# Mutating a minibinder against a cell wall hydrolase

The target is a cell wall hydrolase from Bacillaceae.

Target sequence: MINQSSQEQQTKLTLKKLYEQDLAGQKMPTYQFLTEELSNKHLNEEEMKNHKVLVSEDEKKLLARLVTAEAKGEPYSGKVAVAEVVLNRVEDEKFPDSIKEVIYEENQFEPVQNNSIQQPADQESVQAVEEALIEEKHELEALYFYNPETASDHWIRERKIIKKIGNHVFAI

Starting binder: SKSFIERVLEKRIRRIEAFVGFLRRKIAGNPGEDNSGKRLLISALLSIIARKEKMVPKAKKIRKAKEKAKSKKKKNQ

A model of the two together, with the target as the first chain:
Amino acid sequence: MINQSSQEQQTKLTLKKLYEQDLAGQKMPTYQFLTEELSNKHLNEEEMKNHKVLVSEDEKKLLARLVTAEAKGEPYSGKVAVAEVVLNRVEDEKFPDSIKEVIYEENQFEPVQNNSIQQPADQESVQAVEEALIEEKHELEALYFYNPETASDHWIRERKIIKKIGNHVFAI
Amino acid sequence: SKSFIERVLEKRIRRIEAFVGFLRRKIAGNPGEDNSGKRLLISALLSIIARKEKMVPKAKKIRKAKEKAKSKKKKNQ
């Protein structure tokens, strides 16, 4: 279908022109999120037909690498909790709309800034991510975590602590 | 309580709906301009919203089935 390919190119061009302008005011979806939605329309249908979650295999791997870097030496339940914070952010209106965008949000995760997120995930973290994606396990409401012995950020220390696991506190 | 999939779908629907509203306001504020690209984009975004809206009840059904299976397994222990 030649019209569908041309229409997709036109919608992406329109979107690019809009995002080159100042979009002051309301929080808008990111350019990257919208282009992904417009490009992956067919794959999203296949995932729904097969009852797959909205999280791609690449995003599962990325989250597992983040958990590996952030929760080295932490108990397994602490690794699950770190994964849950990222998933909770994806659900929250204040944060970006995808796992990738949440993880790469500026100044949110040290492993992104120091590139340790590029290291392979260990199997325990892979398992923790799979467990965090099981829907019955989303009881932790935390949007933040930090190590109170090493964290220097004043703002994060003022968040309401709701749980401590290993060396991390989890907060909202 | 809603699952991760249900909550993310609903959030994304709201976010895209807000962007459609923004596009409609841009068209209304610029009636003398060529708005065909924005209208085509709105059409594509509404199609995405409709697909996601159909996914919500399917995600709920999956959650309920998992809850039923877990309850059955626990009872048999």
């Amino acid at each position: 279908m030649i019209n569908q390919s041309s229409q997709e190119q036109q919608t992406k061009l329109t979107l690019k022109k809009l995002y080159e302008q100042d979009l002051a005011g309301q929080k808008m979806p990111t350019y990257q999120f919208l282009t992904e939605e417009l490009s992956n329309k067919h794959l999203n249908e296949e995932e729904m037909k097969n009852h797959k979650v909205l999280v791609s295999e690449d995003e599962k791997k990325l989250l597992a690498r983040l958990v590996t870097a952030e929760a080295k030496g932490e108990p397994y339940s602490g690794k699950v909790a770190v994964a849950e914070v990222v998933l909770n952010r994806v659900e929250d209106e204040k944060f970006p709309d995808s796992i990738k965008e949440v993880i790469y949000e500026e100044n949110q995760f040290e492993p992104v800034q120091n590139n340790s997120i590029q290291q392979p995930a260990d199997q325990e973290s892979v398992q923790a991510v799979e467990e965090a994606l099981i829907e019955e396990k989303h009881e932790l409401e935390a949007l933040y975590f930090y190590n109170p012995e090493t964290a220097s950020d004043h703002w994060i220390r003022e968040r309401k602590i709701i749980k401590k696991i290993g060396n991390h506190v989890f907060a909202i | 309580s809603k699952s991760f999939i249900e909550r993310v779908l609903e959030k994304r629907i709201r976010r895209i709906e807000a962007f459609v509203g923004f596009l409609r306001r841009k068209i209304a504020g610029n009636p003398g301009e060529d708005n065909s690209g924005k209208r085509l984009l709105i059409s594509a975004l509404l199609s995405i919203i409709a697909r996601k809206e159909k996914m919500v009840p399917k995600a709920k059904k999956i959650r309920k089935a998992k809850e039923k299976a877990k309850s059955k397994k626990k009872k048999n222990q």

However plausible, all structures and binding effects here are computed, not measured.

## Round 1: K11->E, L23->M, L40->A

Problem: In binder helix 1, K11 forms a salt bridge with target D97 and hydrogen-bonds to the backbone of V90, D92, F95 and P96, while L23 meets target L18. Helix 2's L40 rests against target Q7, Q10 and T11. Suppose these mutations are present. Is a poorer binder predicted?

Solution: Yes, a poorer one, so the starting design remains the parent. The pose shifts, E11 disengages, A40 only grazes target T11, and M23 retains target L18. Acidic D97 and the backbone carbonyls probably repel glutamate, though shrinking L40 may also matter.

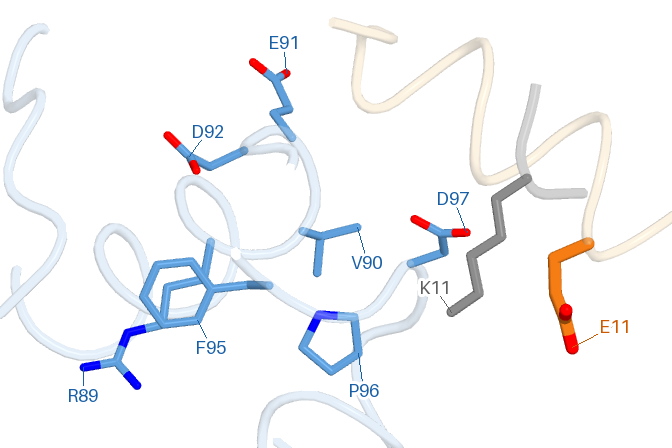
K11->E, with the old side chain gray, the new orange, and target residues including V90, D92 and D97 blue. Only one of the repeated predictions is pictured each time, with dashes for its possible hydrogen bonds; the text follows the consensus of the predictions, so the two can differ.

## Round 2: G37->I, M55->I, E67->K

Problem: In helix 2, G37 brushes target Q10 and T14, M55 meets target M48, and E67 grazes target E136. Do these mutations undermine what the parent does well?

Solution: No, predicted binding keeps pace, and the parent stays. In a shifted pose, I37 covers target Q10, T11 and T14, I55 adds target K49, and K67 sits free. Hydrophobic contacts lost along helix 1 may offset the gains.

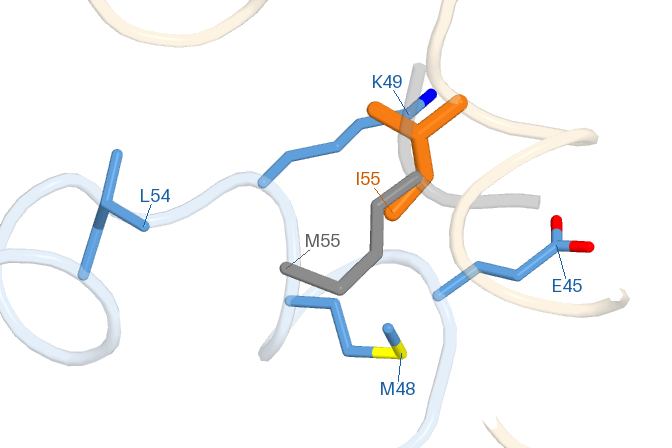
M55->I beside target M48 and K49.

## Round 3: F4->R, A18->M, K66->R

Problem: In helix 1, F4 lies against target V55, L87, V90 and E91, and A18 has no lasting contact. Helix 2's K66 skims target E136. Assume these mutations are introduced. Is binding predicted to drop?

Solution: No, it is predicted to rise, and all three carry forward. R4 lies along target L54 and L87, hydrogen-bonds to N88 and forms a salt bridge with E91. M18 brushes target K27, and R66 bonds to target K49's backbone. Arginine plausibly suits position 4's partly greasy, partly acidic surroundings, but its contribution is not isolated.

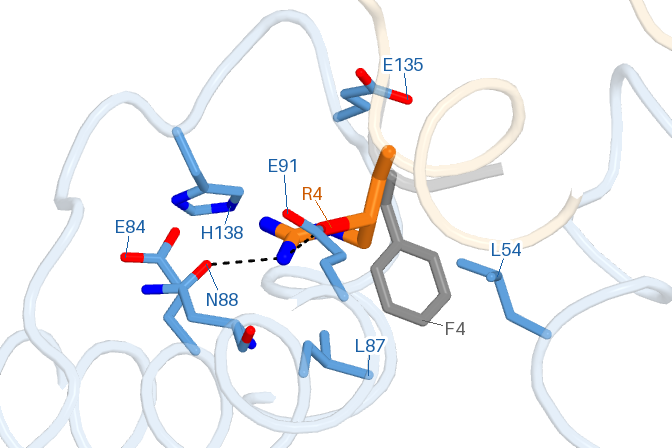
F4->R among target L54, L87, N88 and E91.

## Round 4: I5->T, R15->S, I48->V

Problem: In helix 1, I5 touches target M48 and V53, while R15 meets target F33 and pairs with E93 and D97. Helix 2's I48 contacts target E37 and L38. Would ordering this variant give me a better binder?

Solution: Yes, a better one is predicted, and it becomes the parent. T5 keeps target V53, S15 hydrogen-bonds to target D97, and V48 keeps target E37. Smaller side chains may let neighbours settle, as binder K11, L45 and K52 gain packing.

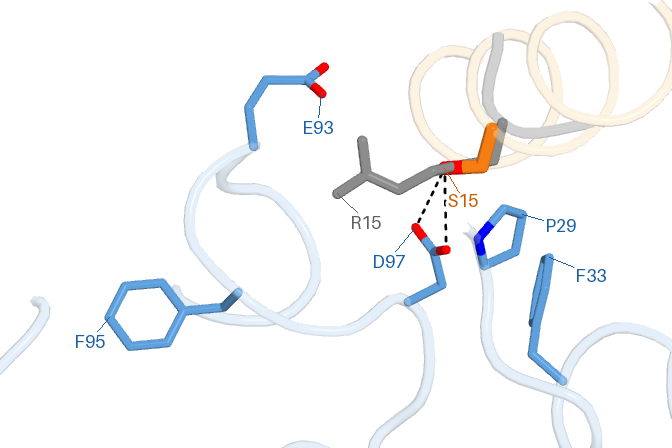
R15->S near target F33, E93 and D97.

## Round 5: R24->Q, K38->L, L45->F

Problem: Helix 1's R24 has no steady target partner. In helix 2, K38 skims target T14 and L18, and L45 meets target L38. Are these mutations tolerated without loss of affinity?

Solution: Yes, predicted affinity is about unchanged, and the parent stays. Q24 remains free, binder L38 grazes target T14, and F45 adds target L34. Binder L41 loses target L38, so the ring may simply trade contacts.

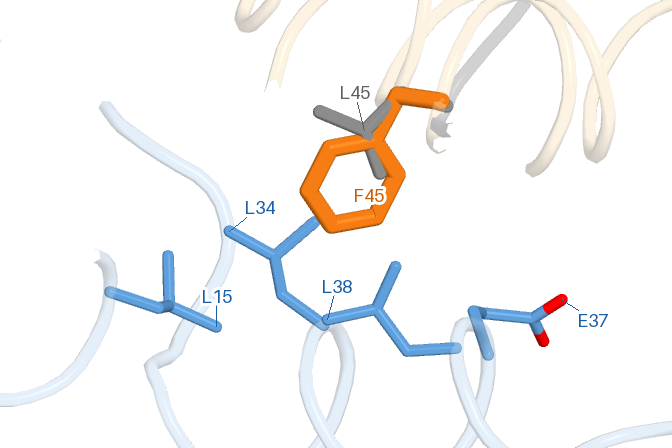
L45->F with target L15, L34, E37 and L38.

## Round 6: R24->Q, L45->F, K60->A

Problem: Binder L45 touches target L38, while R24 and helix 2's K60 lack stable target contacts. With these mutations, is the binder expected to be poorer?

Solution: No, it is predicted to be about as good, and the parent stays. F45 again reaches target L34 as binder L41 loses target L38. Q24 and A60 remain unengaged, which probably explains why they are tolerated.

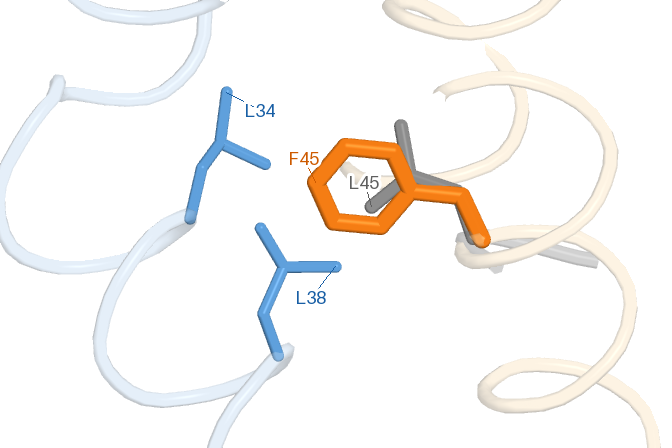
L45->F beside target L34 and L38.

## Round 7: T5->L, K38->L, V48->I

Problem: Binder T5 touches target V53, K38 brushes target T14 and L18, and V48 meets target E37. Do these mutations undermine the parent's strengths?

Solution: Yes, they weaken predicted binding and are dropped. L5 adds target M48 and L54, binder L38 skims target T14, and I48 adds target L38. Binder L45 and K52 lose the packing gained in round 4, suggesting that extra bulk displaces useful neighbours.

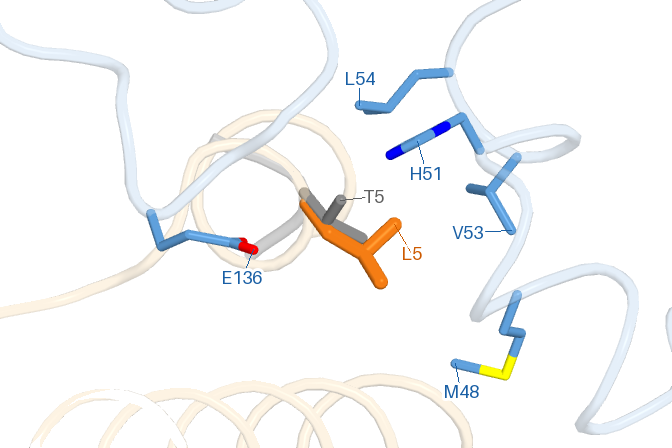
T5->L near target M48, V53 and L54.

## Round 8: T5->L, V48->K, R51->W

Problem: Binder T5 and V48 touch target V53 and E37, respectively. Helix 2's R51 meets target H42 and hydrogen-bonds to N40's backbone. With all three mutated, is binding predicted to drop?

Solution: Yes, it is predicted to drop, so the parent stays. L5 adds target M48, K48 reaches target L38 and N40's backbone, and W51 lies against target H42 and L43. Binder K52 and M55 lose packing, perhaps through crowding.

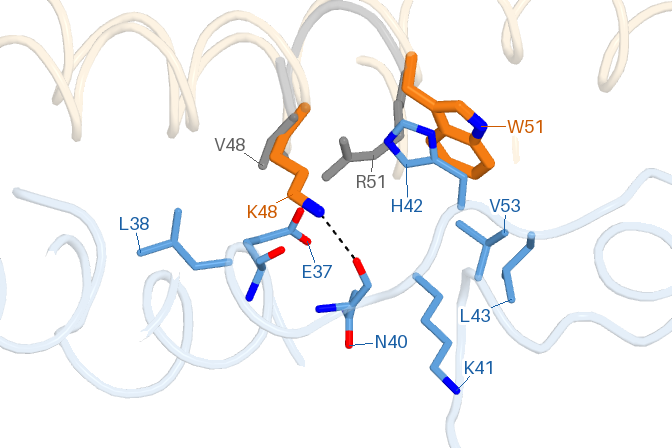
R51->W and V48->K with target L38, N40, H42 and L43.

## Round 9: R4->M, R14->N, F22->M

Problem: In helix 1, R4 bonds to target N88, E91 and A132's backbone, R14 pairs with target E93, and F22 covers target L23 and M28. Are these mutations tolerated without losing affinity?

Solution: No, predicted affinity falls sharply, and none is kept. M4 contacts target L87, E91, E136 and H138 but forms no salt bridge. N14 disengages, and M22 retains only target M28. Removing positive charges facing glutamates is a likely cause.

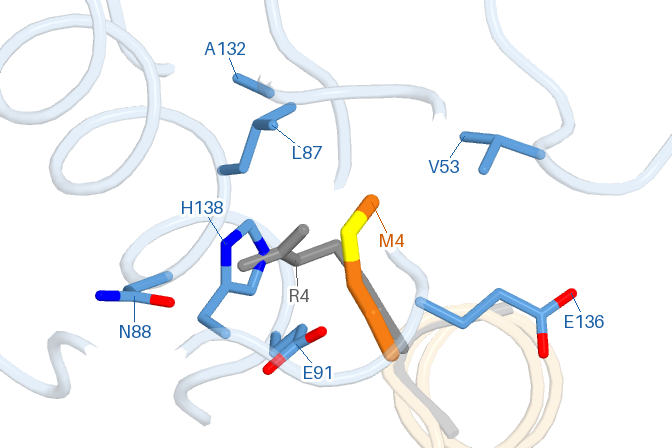
R4->M among target L87, N88, E91 and H138.

## Round 10: R12->L, S15->V, R66->K

Problem: Helix 1's R12 lies against target F33 and hydrogen-bonds to the backbone of V53, L54 and D97. Binder S15 bonds to target D97, and R66 to target K49's backbone. Would ordering this variant improve on my current binder?

Solution: No, a far worse binder is predicted, and the parent stays. No reliable pose emerges, so new contacts are unknown. Leucine and valine side chains cannot hydrogen-bond, which may explain the loss.

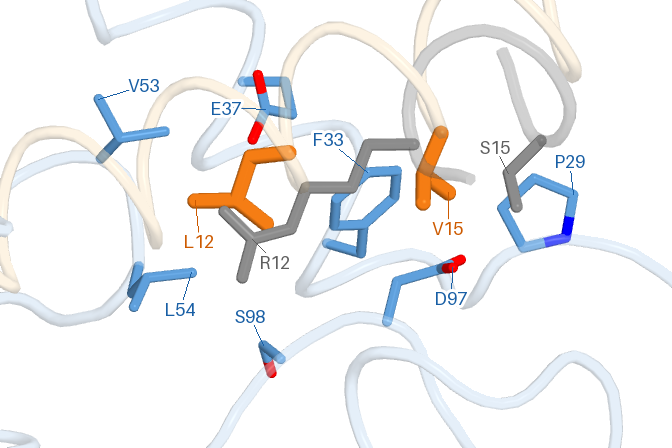
R12->L and S15->V overlaid on the parent's pose, near target F33, V53, L54 and D97.

## Round 11: T5->Y, R14->A, S47->V

Problem: Binder T5 touches target V53, R14 pairs with target E93, and helix 2's S47 has no lasting partner. Suppose all three change. Is the binder poorer?

Solution: Yes, it is predicted to be far poorer and is set aside. Y5 adds target M48 and L54, while A14 and V47 sit free. Losing the salt bridge to target E93 is again a suspect, as is bulk at binder position 5.

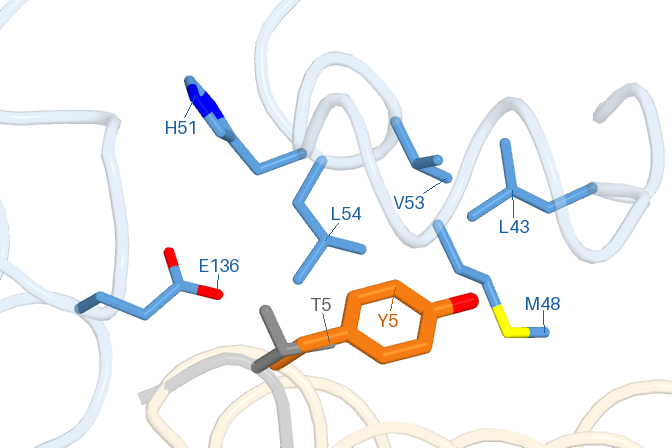
T5->Y beside target M48, V53 and L54.

## Round 12: V8->L, F22->P, G29->S

Problem: In helix 1, V8 nestles among target L54, V90 and E91, F22 covers target L23 and M28, and G29 is unengaged. Do these mutations undermine the parent's fit?

Solution: Yes, modelled binding suffers, so the parent stays. L8 keeps only target V90, P22 keeps only target M28, and S29 adds nothing. Leucine may be too large here, and proline probably strains the helix.

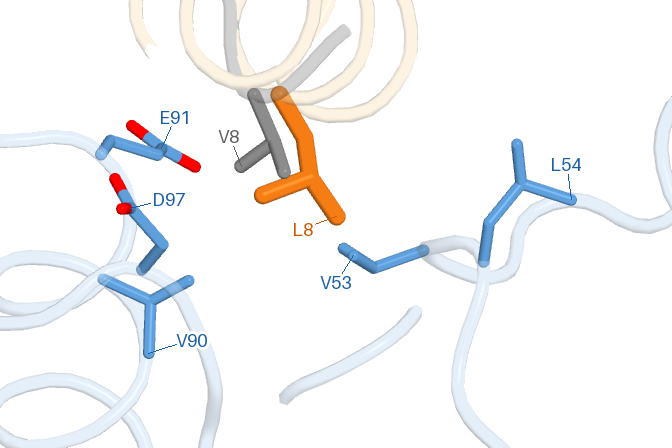
V8->L among target L54, V90 and E91.

## Round 13: F19->L, L45->S, V48->A

Problem: Helix 1's F19 sits among target L15, Y19, M28, P29 and L34. Binder L45 and V48 meet target L38 and E37, respectively. Assume all three shrink. Is binding predicted to fall?

Solution: Yes, a steep fall is predicted, and none is kept. L19 retains just target M28 and L34, S45 only grazes target L38, and A48 switches to that leucine. The target's hydrophobic patch is probably left underfilled.

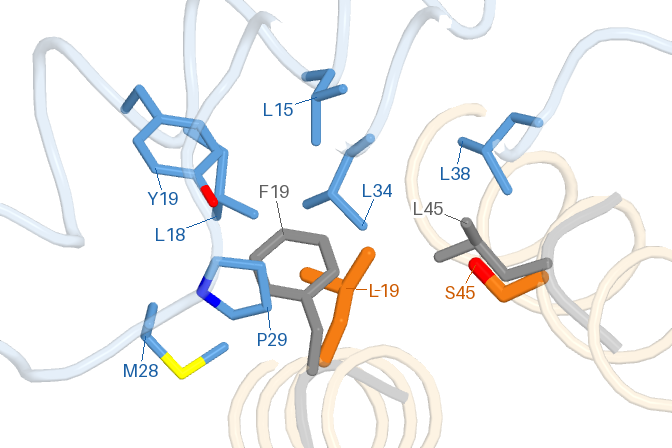
F19->L and L45->S with target L15, Y19, M28, L34 and L38.

## Round 14: S3->Y, R4->I, R14->N

Problem: S3, in the loop before helix 1, brushes target E136. Binder R4 and R14 form salt bridges with target E91 and E93, respectively. Would I get a better binder by ordering these mutations?

Solution: No, a far worse one is expected, so the parent stays. The pose shifts, with Y3 against target K52 and E135, I4 touching only target L54, and N14 free. As in round 9, the lost salt bridges plausibly matter.

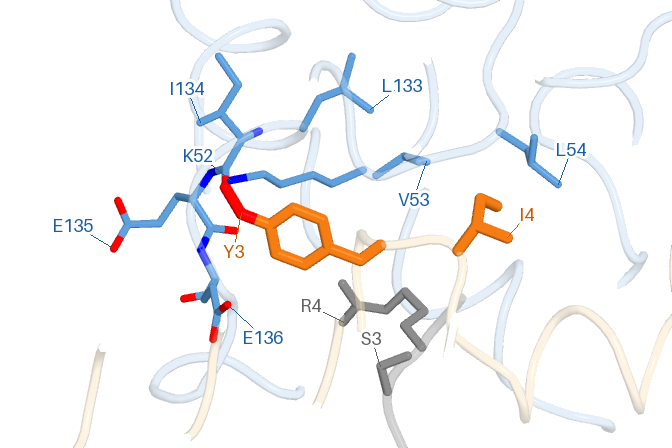
R4->I and S3->Y near target K52, L54 and E135, with the parent overlaid on the new pose.

## Round 15: R7->Q, S47->Y, V48->I

Problem: Helix 1's R7 forms a salt bridge with target E91. Binder S47 is unengaged, and V48 meets target E37. Are these mutations tolerated with affinity intact?

Solution: No, predicted affinity drops greatly, and the parent stays. The pose is too uncertain for contacts to explain why. Lost charge or added bulk on helix 2 could be responsible.

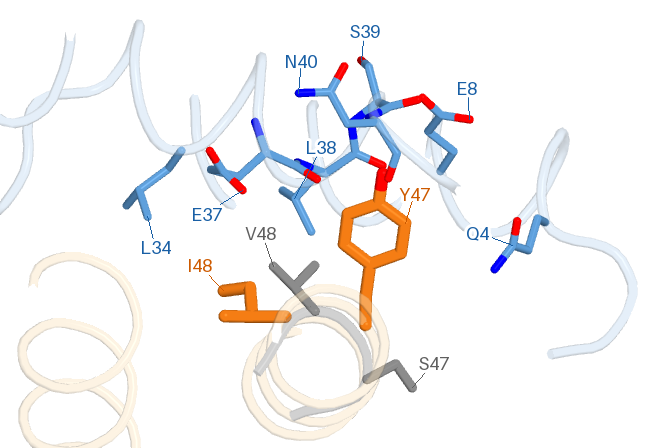
S47->Y and V48->I overlaid on the parent's pose, near target E37, L38 and N40.

## What this target wants

The best design is round 4's, predicted to bind far better than the start. It carries F4->R, I5->T, R15->S, A18->M, I48->V and K66->R.

Final binder: SKSRTERVLEKRIRSIEMFVGFLRRKIAGNPGEDNSGKRLLISALLSVIARKEKMVPKAKKIRKAREKAKSKKKKNQ

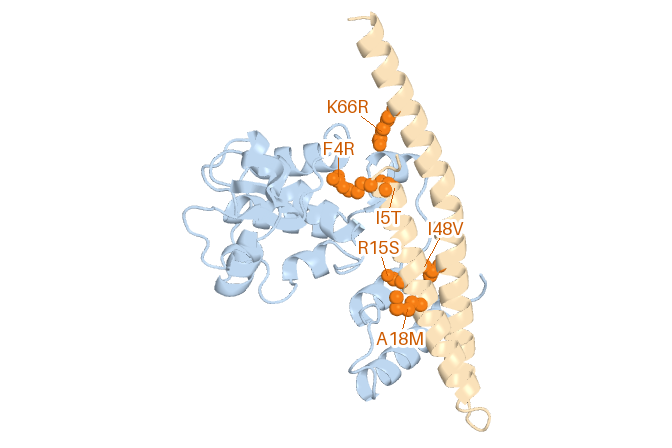
The final complex, with the target pale blue, the binder pale orange and mutated side chains as orange spheres.

The predictions favor a positively charged face on helix 1, with binder R4, R7, K11, R12 and R14 engaging target E91, E93, D97 and nearby backbone. They also favor aromatic F19 and F22 against the hydrophobic patch around target M28, and leucine or phenylalanine at binder position 45. Compact residues appear to suit binder positions 5, 8 and 48, and a small hydrogen-bonding one suits 15.

Because mutations come in groups, these preferences remain inferences. The predictions argue against removing or reversing those positive charges, shrinking the aromatics, putting proline in helix 1, or adding bulk at positions 5 and 48 just to gain contact.